The target is holo-[acyl-carrier-protein] synthase from Leptospira biflexa serovar Patoc, the enzyme that attaches phosphopantetheine to acyl carrier protein.

Target sequence: MLSVGNDIVENERIRELLQKHGDRFLKRVFTDDEVEYCHKHKDPVPFLAGRFACKEAVIKALNLEPGQVADMREIELAGTNFGKKTLVIHGKTEKFFREKGFTGSSVSISHADHYSTAVVVFFKEPK

Its site combines helical surfaces, rich in arginine and lysine, with an adjoining loop. The binder is a helical minibinder of 72 residues.

Starting binder: MSLREQAKAIMKDVYEQMKEHGEKDITKEDLLQELLFFADNGGVKHNFTGTAEEFKKLTEKILAEGGFKEIQ

Predicted starting complex, target first:
């Protein structure tokens, strides 16, 4: 069993969300650790956009039932900027993941000048 | 599940997320602003079978009808 989610995010869209909603946007979508990491860069927007794309890709791959809501703060990338990045899902969002029968995941993120993308694959490992 | 039932479920879950994120003394207006933000950032597309505009309209209607007490 395999599910795929992908998302492409205009970096400028994230900048507009920051301008329009400020700290409310950041606190609604990102953990404190994610915000701290992204703001180590002179322009945090592409890095926020990549994480936003990852969270959106995860939610697509979960194929939630109508009315179910994932918590974007429960979807995180772990690892260093130059090391292997792994997807960490916890809380009720992890419950959705397990209830769908998935046991593993893989993620890839790319950045360009104007866009950030993420691809997520969920799978059930062979017994 | 009807669009109205979906909207109520989403509203309740968003309210609970606001509490889990440390928000205190959440008012009807606080919840409305969060739901409008939720619709703007694409979350509605994944969790609601209607359009974002239908979601916003239903949300406003439900809150105007006293639905905030039901969500709490």

All structures and changes in binding here come from computation, not measurement. Each mutant is compared with its parent, the best design so far, which stays in place until a mutant improves on it.

## Position 21

With asparagine in place of His21, the modelled interaction gets weaker. This histidine, on the binder's first helix, hydrogen-bonds to target Asp71 and rests against target Arg73. The mutant cannot be placed reliably, but asparagine may be too short to do both jobs.

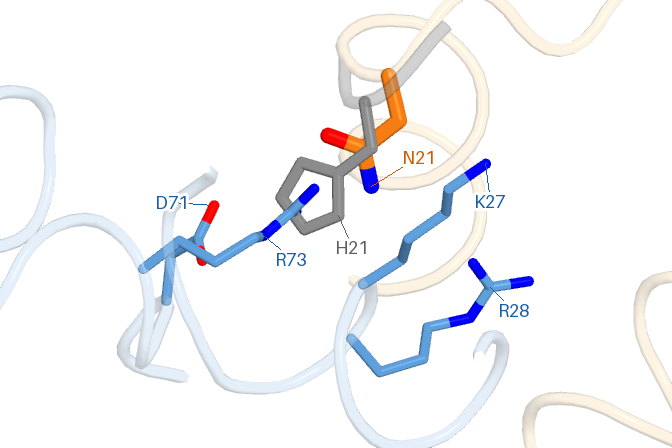
Asparagine in place of His21 near target Asp71 and Arg73, with the old side chain gray, the new one orange and target residues blue. These views use one predicted model apiece and draw its polar contacts as dashes; the text goes by what most predictions agree on, which may be fewer bonds.

## Positions 34 and 40

Isoleucine in place of Glu34 and leucine in place of Asp40 weaken the modelled interaction. On the binder's second helix, Glu34 forms salt bridges with target Arg24 and Arg28, while Asp40 grazes target Arg13 and Lys20. No dependable structure emerges, though removing two acids from beside a basic surface is plausibly costly.

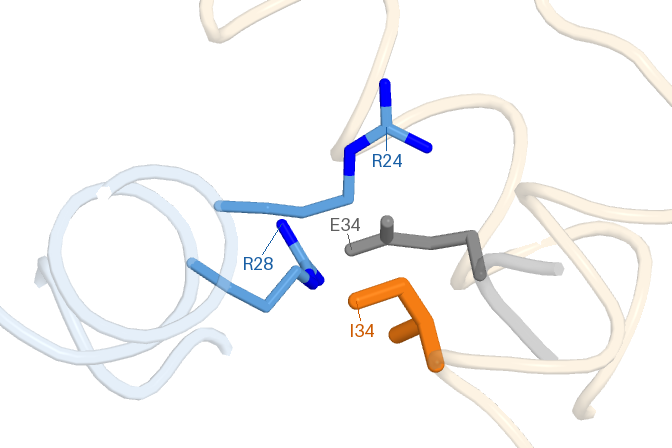
Isoleucine in place of Glu34, beside target Arg24 and Arg28.

## Positions 17 and 21

Aspartate in place of both Gln17 and His21 makes the modelled interaction much weaker. The parent's Gln17 hydrogen-bonds to target Arg28 and, like the histidine, contacts target Asp71. The new arrangement is uncertain, but Asp71 would probably repel the added carboxylates.

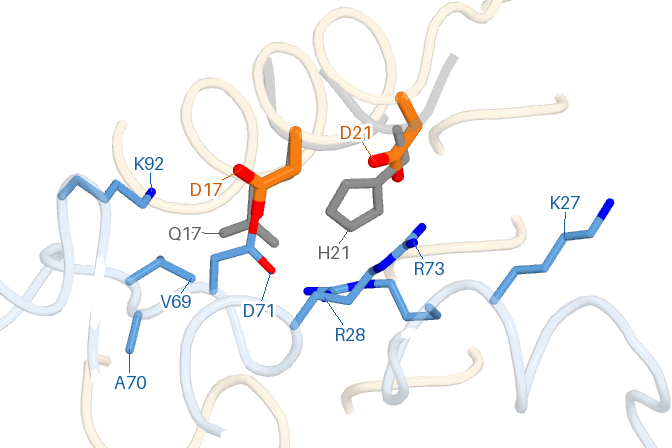
Aspartate in place of Gln17 and His21, overlaid on the parent's pose near target Arg28, Asp71 and Arg73.

## Positions 13 and 17

Serine in place of Asp13, with aspartate in place of Gln17, greatly weakens the modelled interaction. Binder Asp13 lies against target Val69 and pairs with target Lys92. The mutant's contacts are unresolved, but a second large loss involving Asp17 casts suspicion on that acid.

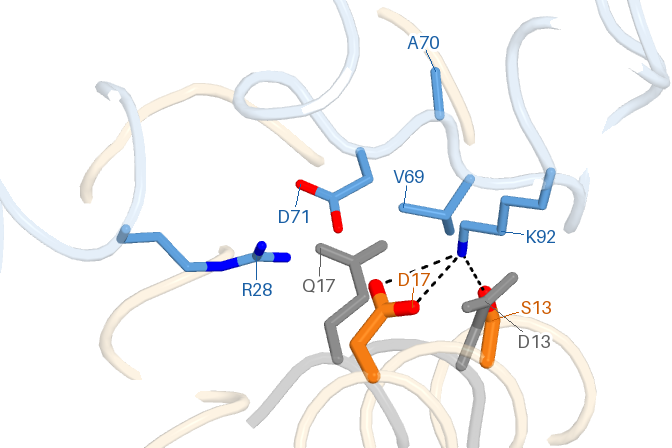
Serine in place of Asp13 and aspartate in place of Gln17, near target Val69, Asp71 and Lys92.

## Position 10

Methionine in place of Ile10 leaves the modelled interaction about the same, and is not kept. Either side chain lies against Gly67 and Val69 in the target loop, suggesting some latitude in hydrophobic shape here.

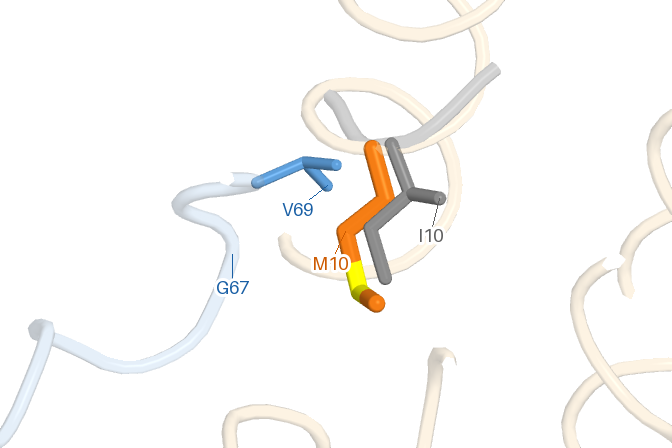
Methionine in place of Ile10, beside target Gly67 and Val69.

## Positions 21 and 34

With glutamine in place of His21 and alanine in place of Glu34, the modelled interaction weakens. There is no trustworthy pose to inspect. Alanine cannot form the salt bridges to target Arg24 and Arg28, and glutamine may imitate histidine poorly at target Asp71, so either could be responsible.

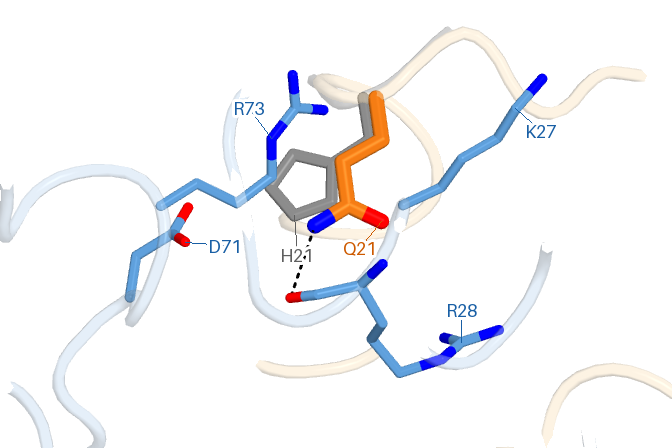
Glutamine in place of His21, near target Asp71 and Arg73.

## Positions 37 and 40

Arginine in place of Phe37 and leucine in place of Asp40 give a weaker modelled interaction. Binder Phe37 sits against Phe25, Arg28 and the target's own His21. A positive charge probably suits this basic neighbourhood badly, but the mutant's placement is uncertain and the leucine may contribute.

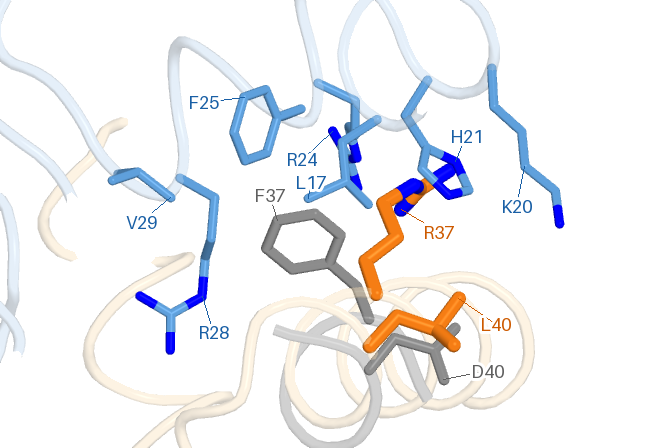
Arginine in place of Phe37 and leucine in place of Asp40, near target Lys20, His21, Phe25 and Arg28.

## Positions 17 and 34

Put tyrosine in place of Gln17 and arginine in place of Glu34, and the modelled interaction gets far weaker. Both original residues engage target Arg28. Without a reliable structure, I can only infer that the reversed charge repels the target's arginines and that tyrosine may crowd the site.

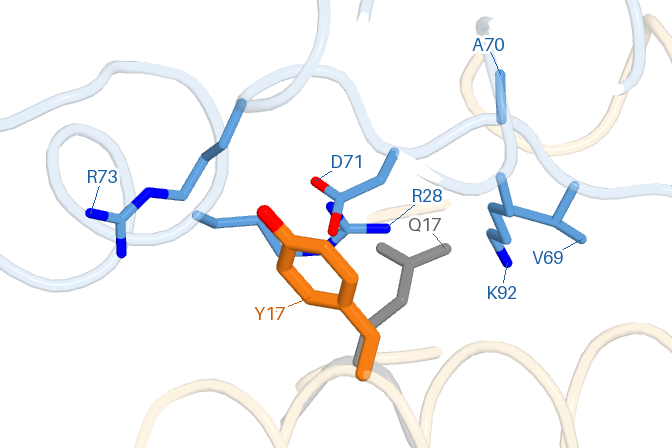
Tyrosine in place of Gln17, overlaid on the parent's pose near target Arg28 and Asp71.

## Position 37

Valine in place of Phe37 makes the modelled interaction much stronger, and this mutant becomes the parent. Valine keeps the contacts with target His21, Phe25 and Arg28 and adds Arg24. Elsewhere, binder Val14 meets target Arg28, binder Glu23 pairs with target Arg24, and binder Asp13 hydrogen-bonds to the backbone of target Val69. The smaller hydrophobic group seems to let the helices settle more snugly.

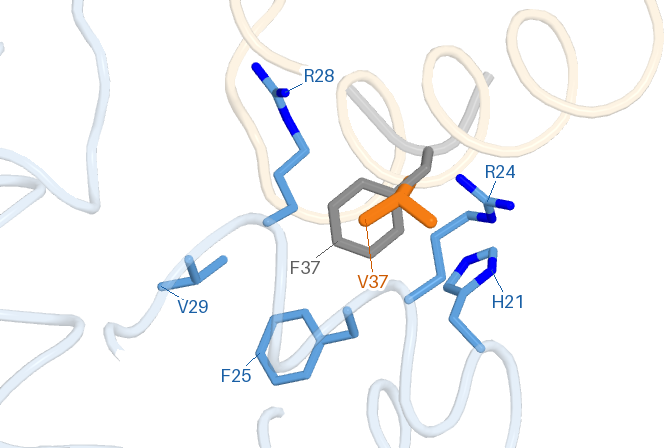
Valine in place of Phe37, among target His21, Arg24, Phe25 and Arg28.

## Positions 21 and 37

Arginine in place of His21 and threonine in place of Val37 sharply weaken the modelled interaction. The arginine loses the hydrogen bond to target Asp71 and brings positive charge close to target Arg24 and Arg28, a likely penalty. Threonine hydrogen-bonds to target His21 but gives up contact with Arg28, so it may share the blame.

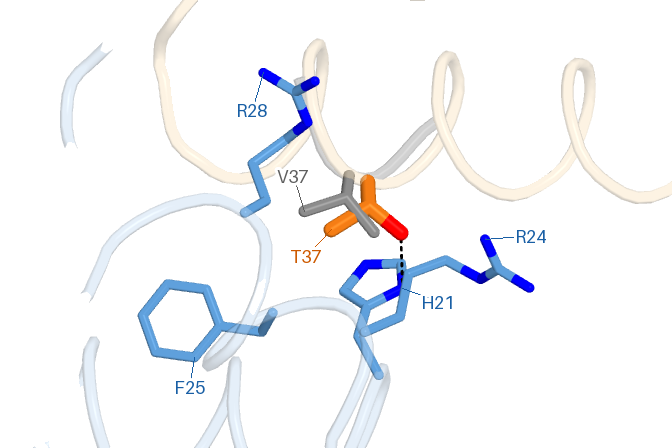
Threonine in place of Val37, among target His21, Arg24, Phe25 and Arg28.

## Positions 21 and 47

With asparagine in place of His21 and alanine in place of Asn47, the modelled interaction is weaker. Binder Asn21 still touches target Arg73 but lacks the bond to Asp71. Ala47, on the third helix, keeps a backbone hydrogen bond with target Gly67 while losing contact with Gln68 and Val69. Asn21 was unfavourable alone, making it the likelier cause.

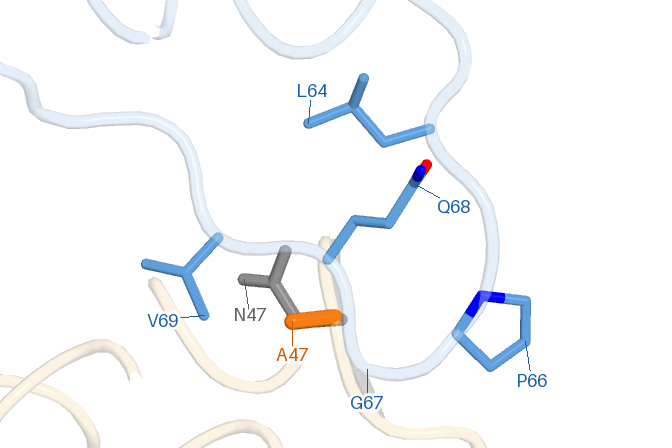
Alanine in place of Asn47, beside target Gly67, Gln68 and Val69.

## Positions 37 and 41

Alanine in place of Val37, together with tryptophan in place of Asn41, weakens the modelled interaction. Alanine no longer reaches target Phe25 or Arg28. Tryptophan spreads over both and their neighbours, but loses asparagine's contact with target Phe52. Hydrogen bonds from the first helix to the target loop also disappear, hinting that the binder sits differently.

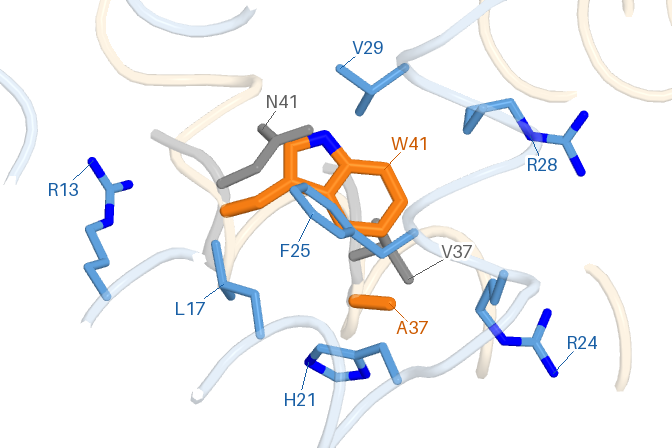
Alanine in place of Val37 and tryptophan in place of Asn41, near target Leu17, Arg24, Phe25 and Arg28.

## Positions 9 and 33

Glycine in place of Ala9 and arginine in place of Gln33 leave the modelled interaction essentially unchanged, so the parent stays. Glycine only brushes target Gly67, where alanine rested, and arginine puts a like charge beside glutamine's former partner, target Arg24. Both look unfavourable, so these contacts do not explain the tolerance.

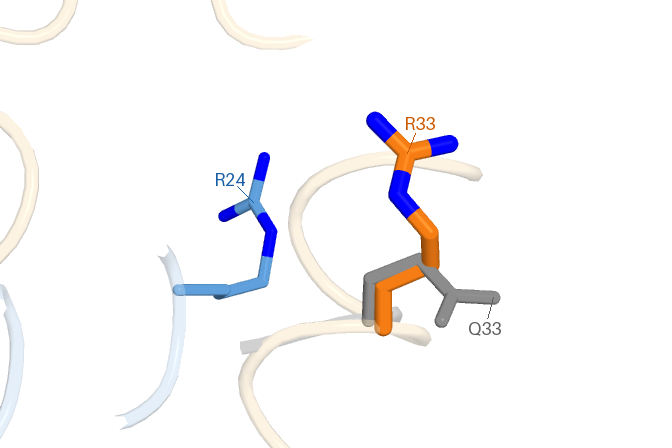
Arginine in place of Gln33, beside target Arg24.

## Positions 9 and 47

With lysine in place of Ala9 and alanine in place of Asn47, the modelled interaction gets stronger, and both substitutions carry forward. Each position keeps its contact with target Gly67, though Ala47 again lets go of Gln68 and Val69. Binder Gln17 gains a hydrogen bond to the backbone of target Val69, and binder Lys45 pairs with target Asp7. The benefit may be indirect, and cannot be assigned to either substitution.

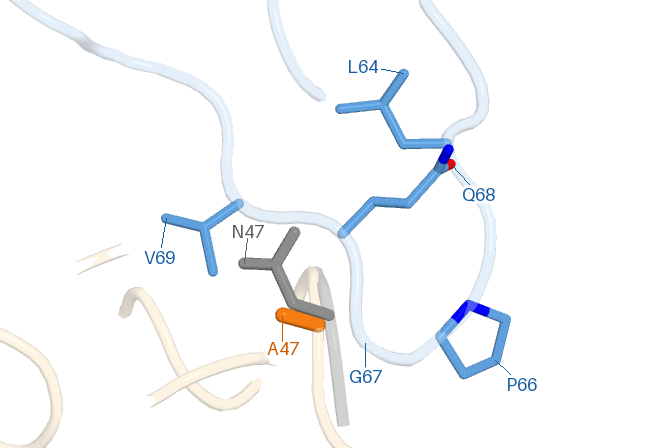
Alanine in place of Asn47, near target Pro66, Gly67, Gln68 and Val69.

## Position 40

Valine in place of Asp40 leaves the modelled interaction far weaker. In this parent, the aspartate forms a salt bridge with target Lys20 and a hydrogen bond with target His21. Valine trades these for contact with target Leu17 and a backbone hydrogen bond to target Arg13, apparently poor compensation. Both earlier mutants with leucine here also lost ground.

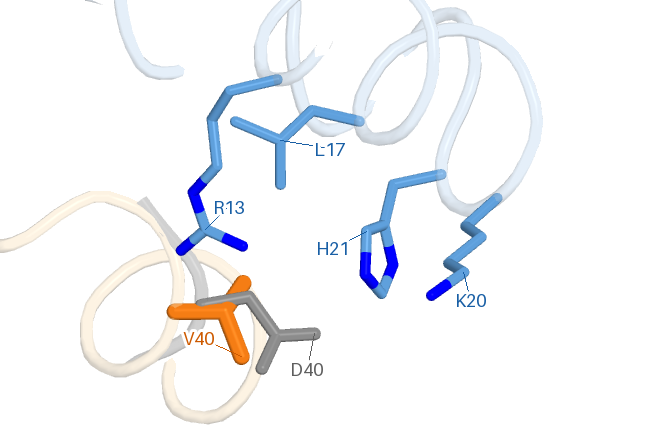
Valine in place of Asp40, among target Arg13, Leu17, Lys20 and His21.

## Positions 13 and 43

Alanine in place of Asp13 and glutamate in place of Gly43 strengthen the modelled interaction, and both are kept. Alanine still rests on target Val69, without aspartate's hydrogen bond. Where glycine had no lasting contact, Glu43 pairs with target Arg28 and lies against target Met72. That salt bridge is an attractive explanation, although neither substitution is tested alone.

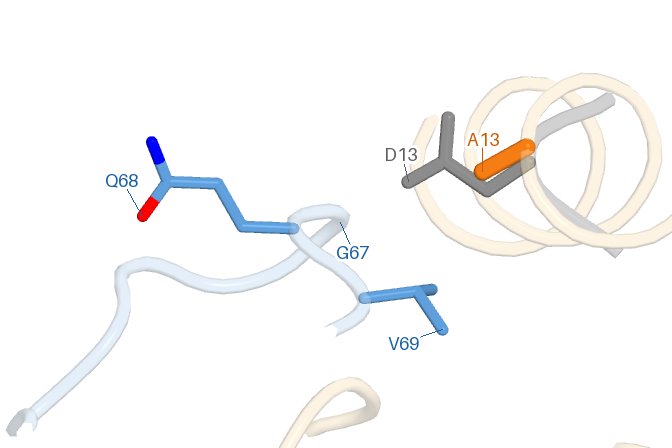
Alanine in place of Asp13, beside target Gly67, Gln68 and Val69.

## What the predictions favour

The best design carries Lys9, Ala13, Val37, Glu43 and Ala47, and its modelled interaction is much stronger than the starting binder's.

Final binder: MSLREQAKKIMKAVYEQMKEHGEKDITKEDLLQELLVFADNGEVKHAFTGTAEEFKKLTEKILAEGGFKEIQ

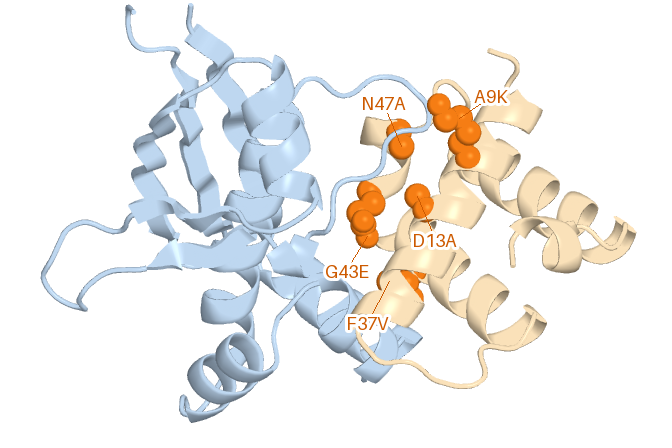
The final complex, with the target pale blue, the binder pale orange and side chains that differ from the start as orange spheres.

The predictions favour a compact hydrophobic residue at binder position 37, where valine clearly outperforms phenylalanine. Around it they favour acids facing the target's basic residues: Asp40 for Lys20, Glu34 for Arg24 and Arg28, and Glu43 for Arg28. Of these acids, only Asp40 is tested by a single substitution.

On the first helix, they favour His21 and probably Gln17, polar residues that hydrogen-bond to target Asp71 and Arg28 respectively. Binder positions 9, 10, 13 and 47 meet the target loop through packing and backbone contacts, and appear more permissive.

The models argue against hydrophobic replacements at 34 and 40, acids at 17 and 21, arginine at 21, 34 or 37, and alanine or threonine at 37, though most of these warnings rest on paired substitutions.